# Substitutions in a nanobody against an actinomycete copper chaperone

The starting design is a 123-residue nanobody (VHH) modelled against the acidic, largely helical face of a copper chaperone from Actinomycetes.

Target sequence: MTANAQTSQPGAVTTVYDVKGMTCGHCESAVNSEISEIAGVSSVQAVAATGKVTVVSAAPLDEEAVRAAIDEAGYELAGTTA

Starting nanobody: QVQLVETGGGLVQAGGSLRLSCVASGGTGIITYNGWFRQAPGKERDFVAGINWLRGRIYYQDSVKGRFTISRDNAKNTVYLQMNSLKPEDTAVYYCKARVADYDDLDDYERVWGRGTLVTVSS

Modelled complex:
Amino acid sequence: MTANAQTSQPGAVTTVYDVKGMTCGHCESAVNSEISEIAGVSSVQAVAATGKVTVVSAAPLDEEAVRAAIDEAGYELAGTTA
Amino acid sequence: QVQLVETGGGLVQAGGSLRLSCVASGGTGIITYNGWFRQAPGKERDFVAGINWLRGRIYYQDSVKGRFTISRDNAKNTVYLQMNSLKPEDTAVYYCKARVADYDDLDDYERVWGRGTLVTVSS
């Protein structure tokens, strides 16, 4: 019997993106909305103060899809943690 | 309000080509971004290609890069998706999307979707 600490999100992937140009609260809303339209996304949390966007998804997302969504919201993807 | 209408879908053999058109009409805003998305049977709608007119940047999903080209007619208000080297996995309903911004405030925008056009790629 193997002892594993199971998270509450089976199969979920969490990716943190660095986003430039988010300077206000409603820009978080715009980023959240656009990324949530990508297939497989279950949650998005953009934080303007840090420039970090945390995305939970069923599988790793196509980076170009994420970059396009952030650009459509009016900002720029600077990098990813993964 | 701006309306988007997609045309050009149909049945095509694998390896073939199709060009989708997205005609924008009505409304008073400025289209600053266009995108193409697709929804395969039993799947969520997913990003295919996008173009930011203000920054001049173009994006493609990795699986279509090199095969699909997004472009615009110089007559304006029409965006194309040229789809080459089509594969059965490209079968989907393709949707056009636009970011329509207010003339006086580009940060004040709406997202507008077309009704979709079906592309079927047979092997």

All structures and outcomes here are computed predictions, plausible but not confirmed by measurement. Residues are numbered sequentially along each chain, not by an antibody scheme.

In the nanobody's CDR3, Lys97 forms salt bridges with target Glu34, Glu37 and Glu72, while Arg99, Tyr109 and Arg111 reach the same cluster. Tyr33 of CDR1 rests against target Glu72. From CDR2, Asn52, Arg55 and Tyr59 surround target Asp71, and Arg57 pairs with target Glu76. The framework also takes part, with Phe47 lying on target Ala65 and Ala68, and Glu44 and Asp46 on target Ala39.

Each variant is built on the best design so far, called the reference, and is compared with it.

## Y33T and R111L

Binder Tyr33 leans on target Glu72, and binder Arg111 forms salt bridges with target Glu34 and Glu37. With threonine and leucine in their places, the variant comes out behind in the prediction. It has no reliable pose from which to read new contacts. Losing either the ring or the positive charge could be responsible.

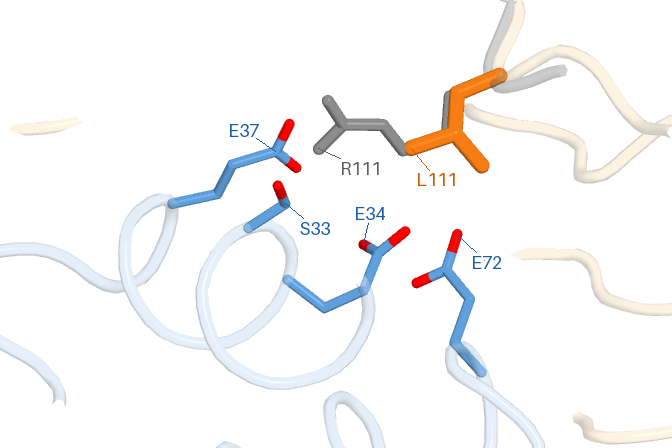
R111L laid onto the reference pose near target Ser33, Glu34, Glu37 and Glu72, with the old side chain gray, the new one orange and the target's residues blue. Throughout, dashed lines are the polar contacts of just the one model drawn; the discussion ignores those that don't recur across predictions.

## L106P

Leu106 lies in the binder's CDR3 and has no lasting contact with the target. With proline here, predicted binding is essentially unchanged, and the starting design remains the reference. Proline finds no partner either, which may explain why its rigid backbone is tolerated. Elsewhere, the salt bridge from binder Arg57 to target Glu76 disappears at little apparent cost.

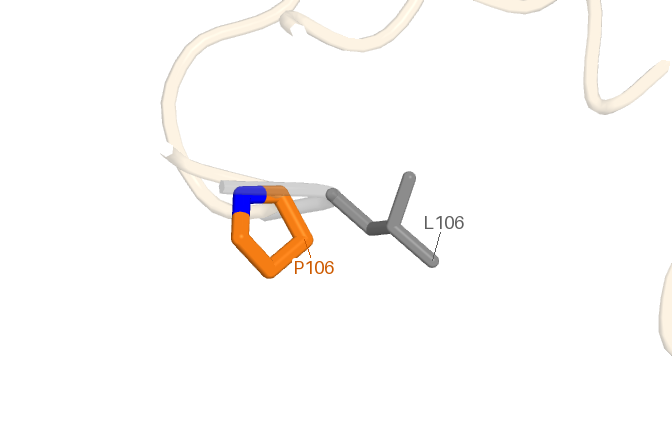
L106P, with no target residue near enough to be drawn.

## Y59D

Tyr59 in CDR2 lies across target Arg67, Ala68 and Asp71, and hydrogen-bonds to Asp71. Exchanging it for aspartate is predicted to impair binding. The model cannot place this variant with confidence. Aspartate is probably too short to cover the helix as the ring does, and it brings a negative charge toward the target's own carboxylate.

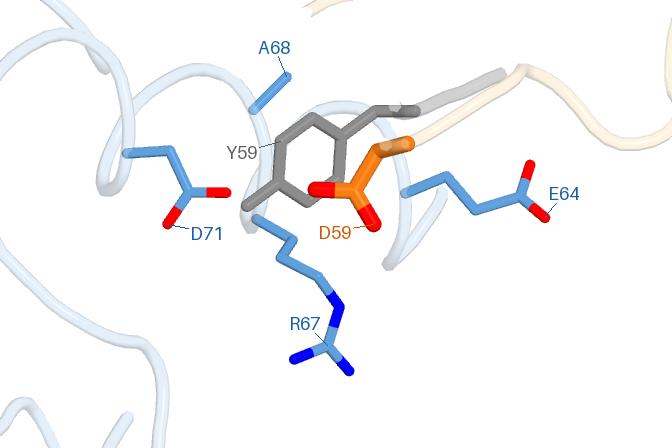
Y59D beside target Glu64, Arg67, Ala68 and Asp71.

## Y33F

This substitution removes only the hydroxyl from binder Tyr33, the CDR1 residue touching target Glu72. The variant comes out ahead in the prediction and becomes the reference. Phe33 keeps the Glu72 contact and also reaches target Ala68, while binder Arg111 gains packing against target Glu37. A plain ring may settle more easily against the alanine methyl group when there is no hydroxyl to accommodate.

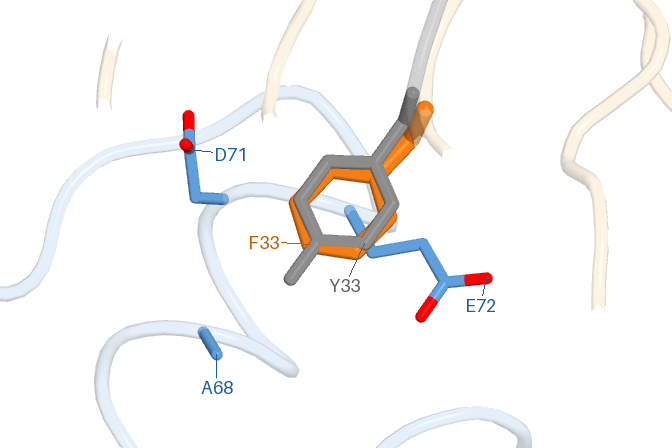
Y33F with target Ala68, Asp71 and Glu72.

## F33H and W53L

Histidine replaces binder Phe33, which sits on target Ala68 and Glu72, and leucine replaces Trp53, a CDR2 residue with no consistent target contact. Together they are expected to hurt binding. No dependable pose emerges. The smaller, more polar histidine ring is the likelier cause because it alters a direct contact, though this pair cannot establish that.

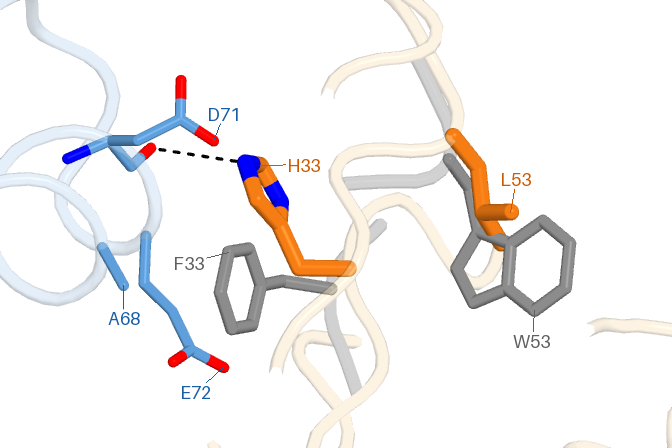
F33H and W53L, shown with target Ala68, Asp71 and Glu72.

## Y59E and R111M

Binder Tyr59, which covers target Arg67, Ala68 and Asp71, becomes glutamate. Binder Arg111, paired with target Glu34 and Glu37, becomes methionine. Predicted binding is greatly reduced, and the placement of the nanobody is uncertain. Both changes make the binder more negative where it faces acidic residues, so a poorer charge match probably adds to the loss of the tyrosine ring.

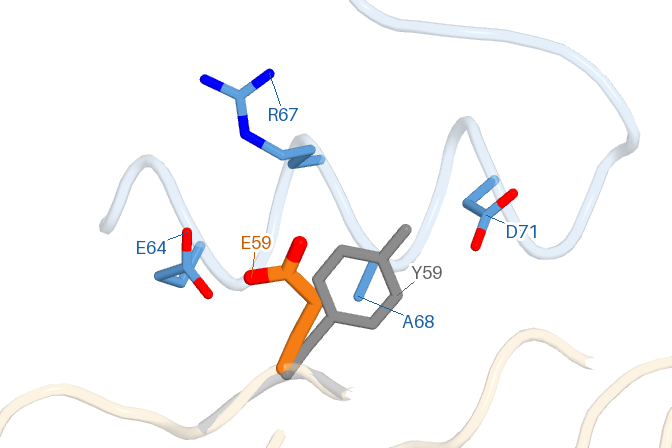
Y59E overlaid on the reference pose, near target Glu64, Arg67, Ala68 and Asp71.

## R99Y

Arg99 in CDR3 rests on target Glu72 and hydrogen-bonds to its backbone. Tyrosine at this position is computed to be strongly unfavorable. The variant has no well-defined bound arrangement. Target Glu72 lies near the end of a helix, where backbone carbonyls tend to be exposed. A flexible, positive hydrogen-bond donor likely suits that spot much better than a stiff, neutral ring.

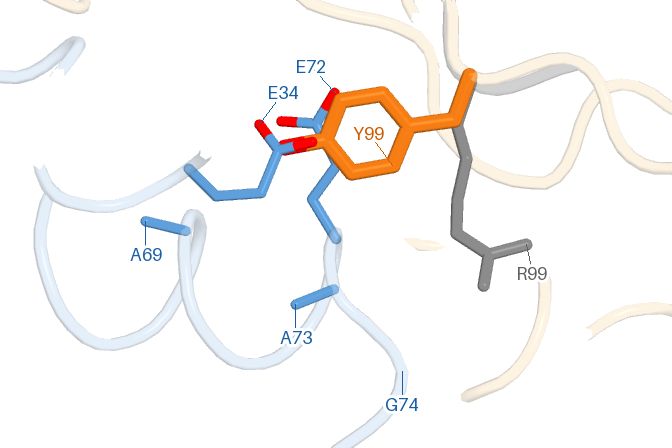
R99Y placed on the reference pose, with target Glu34, Ala69, Glu72, Ala73 and Gly74.

## F33S and R111F

Serine takes the place of binder Phe33, which contacts target Ala68 and Glu72, and phenylalanine takes that of binder Arg111, the partner of target Glu34 and Glu37. In the prediction this variant falls far behind. Its pose is too uncertain to interpret. Serine presumably leaves a gap against the helix, and phenylalanine cannot form salt bridges, but their separate costs are unknown.

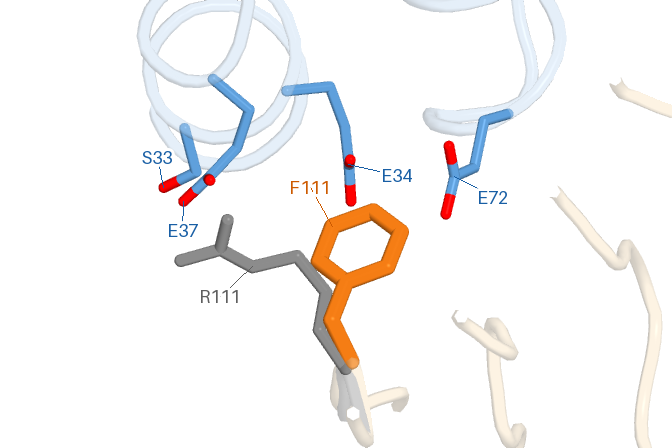
R111F superimposed on the reference pose beside target Ser33, Glu34, Glu37 and Glu72.

## F33R and Y109F

Here binder Phe33, on target Ala68 and Glu72, becomes arginine, while Tyr109 in CDR3 loses the hydroxyl available for its hydrogen bond to target Glu34. The pair is predicted to impair binding severely. No trustworthy complex results. Extra positive charge does not appear to be enough on this acidic surface. Arginine may fit poorly where a ring sat, and the missing hydroxyl may also matter.

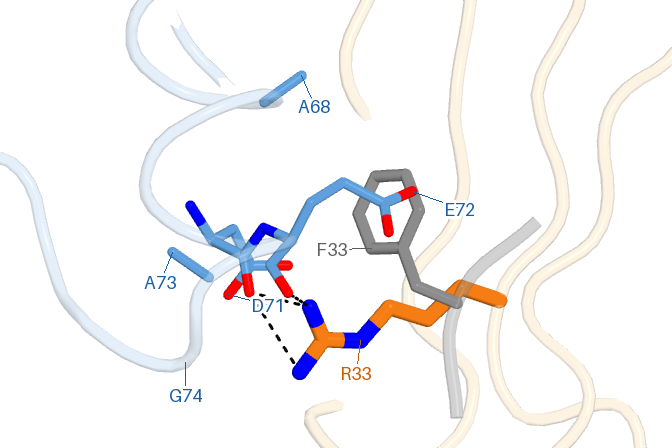
F33R among target Ala68, Asp71, Glu72, Ala73 and Gly74.

## R99G and R111K

In CDR3, glycine replaces Arg99, which holds the backbone of target Glu72, and lysine replaces Arg111, which bridges to target Glu34 and Glu37. The combination is computed to be very unfavorable, and the model finds no convincing way to dock it. Lysine preserves the charge, so suspicion falls more on glycine, which removes the side chain and loosens the loop. Lysine's shorter reach could still contribute.

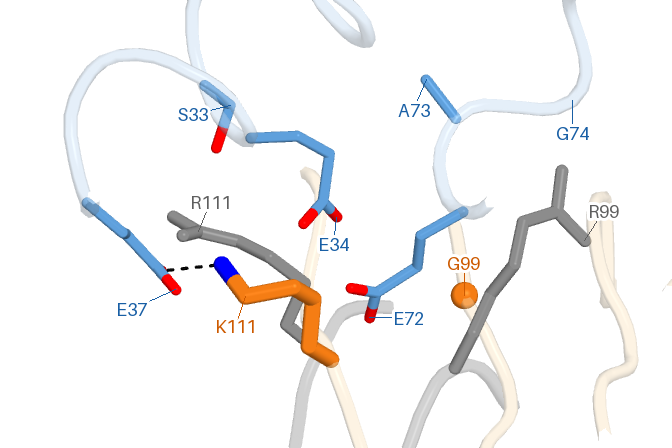
R99G and R111K with target Ser33, Glu34, Glu37, Glu72, Ala73 and Gly74.

## F33E

Binder Phe33 alone changes, putting glutamate where the ring meets target Ala68 and Glu72. Predicted binding is sharply reduced. There is no reliable pose, but the likely difficulty is that nonpolar packing gives way to a carboxylate close to target Asp71 and Glu72. The reference still carries only Y33F.

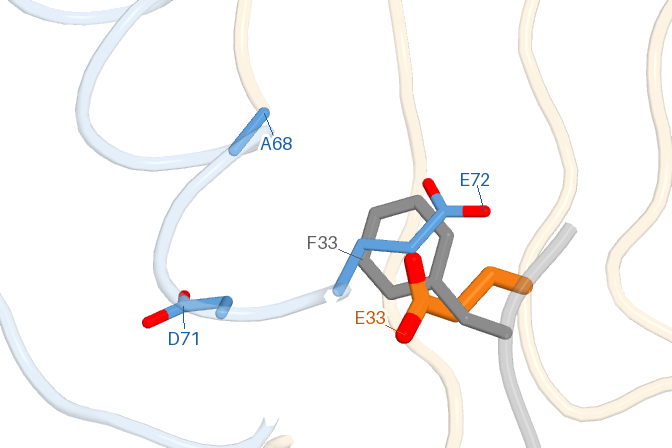
F33E next to target Ala68, Asp71 and Glu72.

## T28D and D108Y

Neither Thr28 in CDR1 nor Asp108 in CDR3 makes a steady contact with the target. Changing them to aspartate and tyrosine, respectively, is predicted to improve binding, and both substitutions enter the reference.

Binder Tyr108 now lies against target His26, and the backbone of binder Asp107 hydrogen-bonds to the same histidine. Binder Asp28 has no partner. Binder Arg57 loses its salt bridge with target Glu76 and sits near the like-charged target Arg67. The added His26 contacts plausibly explain the gain, perhaps along with removing an acid from CDR3, although neither substitution is tested alone.

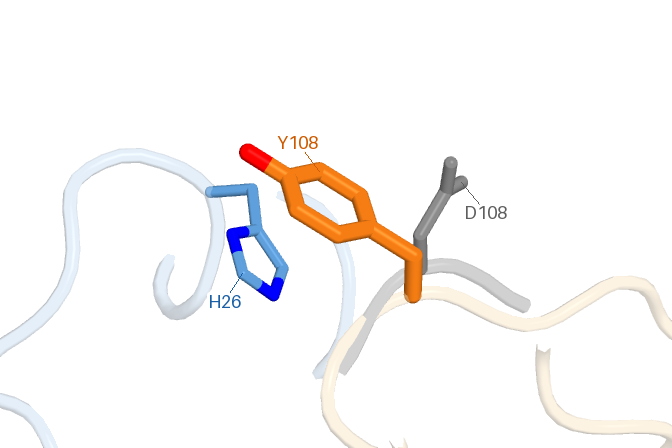
D108Y with target His26.

## F33Y

Binder Phe33 now touches target Ala68, Asp71 and Glu72, and this substitution restores the original hydroxyl. The variant comes out far behind in the prediction. Tyr33 retains only the Glu72 contact. Binder Asp107 loses its hydrogen bond to target His26, and binder Arg57 is no longer close to target Arg67. The result agrees with the earlier Y33F comparison and suggests that the hydroxyl keeps the ring from seating well on the helix.

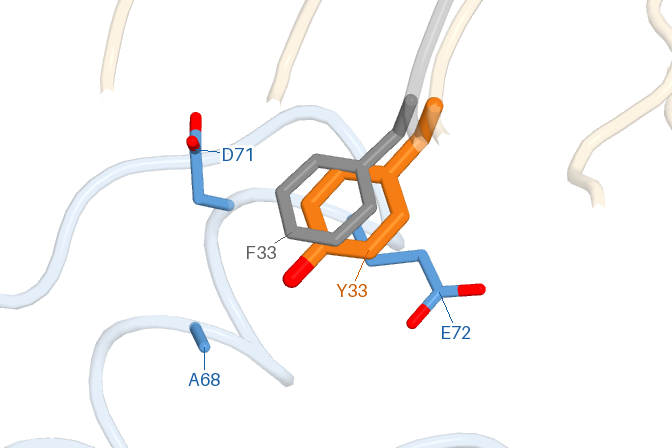
F33Y alongside target Ala68, Asp71 and Glu72.

## W53L and R55S

In CDR2, Trp53 has no persistent target contact, whereas Arg55 forms a salt bridge with target Asp71. Replacing them with leucine and serine is expected to help binding, and this variant becomes the reference.

Neither new side chain engages the target steadily. The hydrogen bond from binder Asp107 to target His26 is also lost, as is packing between binder Asp62 and target Asp62. The contacts do not explain the gain, but they suggest that the Arg55 salt bridge is dispensable in this setting.

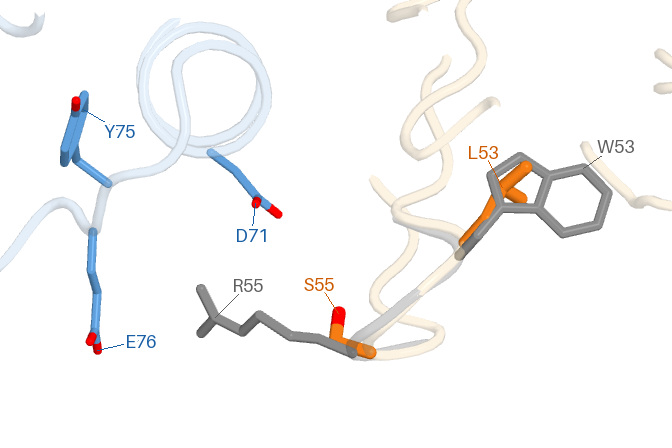
W53L and R55S, shown with target Asp71, Tyr75 and Glu76.

## R111Y

Binder Arg111 lies along target Glu34 and forms salt bridges with it and Glu37. Tyrosine in its place is expected to hurt binding badly. The nanobody no longer adopts a confident pose. This variant isolates position 111, and it suggests that the glutamates need a positive partner for which a neutral hydrogen-bond donor cannot stand in.

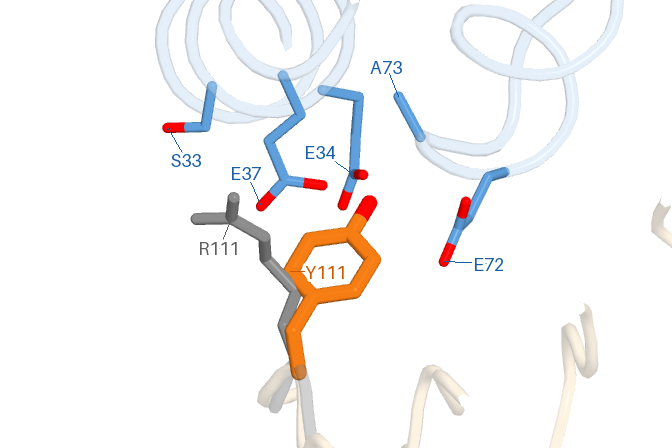
R111Y laid onto the reference pose, with target Ser33, Glu34, Glu37, Glu72 and Ala73.

## F33Y and R99K

Tyrosine replaces binder Phe33, which spans target Ala68, Asp71 and Glu72, and lysine replaces binder Arg99, which bonds to the Glu72 backbone. Predicted binding is much reduced.

Lys99 reproduces the arginine's contacts, and binder Asp107 gains packing against target His26. Tyr33 hydrogen-bonds to the backbone of target Ala68 but packs only against Glu72. Since F33Y alone was already very unfavorable, poorer ring packing may account for the loss, leaving the effect of lysine unresolved.

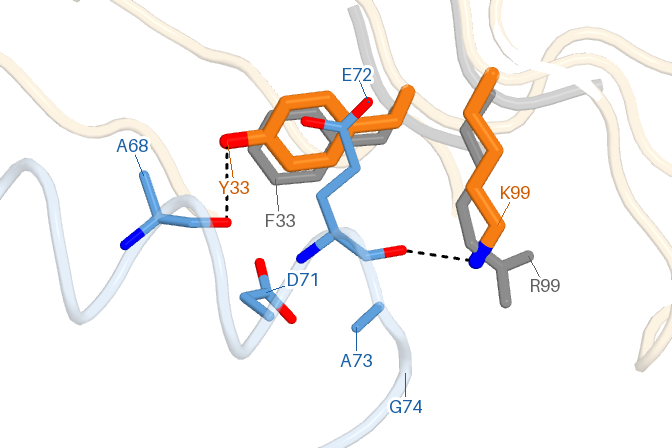
F33Y and R99K near target Ala68, Asp71, Glu72, Ala73 and Gly74.

## F33M and R57Y

Binder Phe33, against target Ala68, Asp71 and Glu72, becomes methionine. Arg57 in CDR2, close to the positive charge of target Arg67, becomes tyrosine. The prediction puts this variant far behind the reference.

Met33 touches the same residues as phenylalanine, Tyr57 has no stable partner, and binder Arg111 gains a hydrogen bond to the backbone of target Ser33. These contacts do not account for the drop. A flexible methionine may pack less firmly than a flat ring, or the charge of Arg57 may help attract the acidic target from a distance.

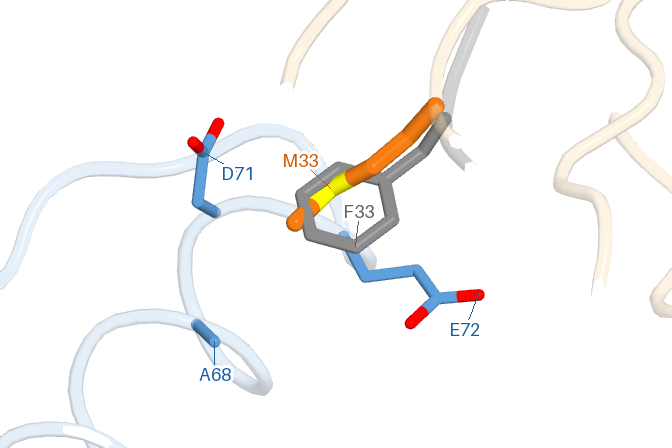
F33M with target Ala68, Asp71 and Glu72.

## The design with T28D, Y33F, W53L, R55S and D108Y

The best design overall is the reference that carries these five substitutions. It comes out far ahead of the starting nanobody in the prediction, and its interface is modelled with moderate confidence.

Final nanobody: QVQLVETGGGLVQAGGSLRLSCVASGGDGIITFNGWFRQAPGKERDFVAGINLLSGRIYYQDSVKGRFTISRDNAKNTVYLQMNSLKPEDTAVYYCKARVADYDDLDYYERVWGRGTLVTVSS

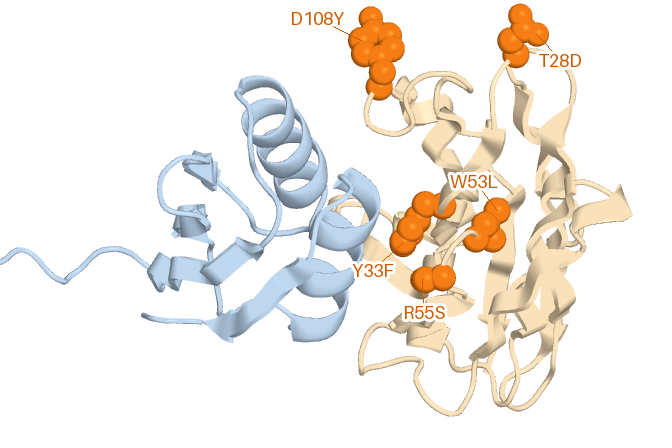
The whole final complex, with the target pale blue, the binder pale orange and the side chains that differ from the start as orange spheres.

## What this target wants from a binder

The predictions favor positive side chains in CDR3 facing the target's glutamates. Binder Arg111 pairs with target Glu34 and Glu37, and binder Arg99 holds the backbone of target Glu72. Tyrosine at either position is strongly disfavored, and lysine, tried only in unfavorable pairs, is not an established substitute. Binder Lys97 bridges the same acidic cluster, while Tyr109 covers target Ala30, Glu34 and Ala73, though neither is tested on its own.

Along the target helix from Arg67 to Glu72, the predictions favor aromatic rings: phenylalanine at binder position 33, where even an added hydroxyl is costly, and tyrosine at position 59, which hydrogen-bonds to target Asp71. Binder Asn52 and Phe47 support this face in the model but are never varied. Tyrosine at binder position 108 may add a useful contact with target His26. There is more freedom at binder position 106, and at 53 and 55 when changed together.

The changes to avoid, according to the predictions, are acids at binder positions 33 and 59, loss of the nonpolar ring at 33, and neutral replacements for Arg99 or Arg111. Where a positive charge sits appears to matter more than how much of it the binder carries.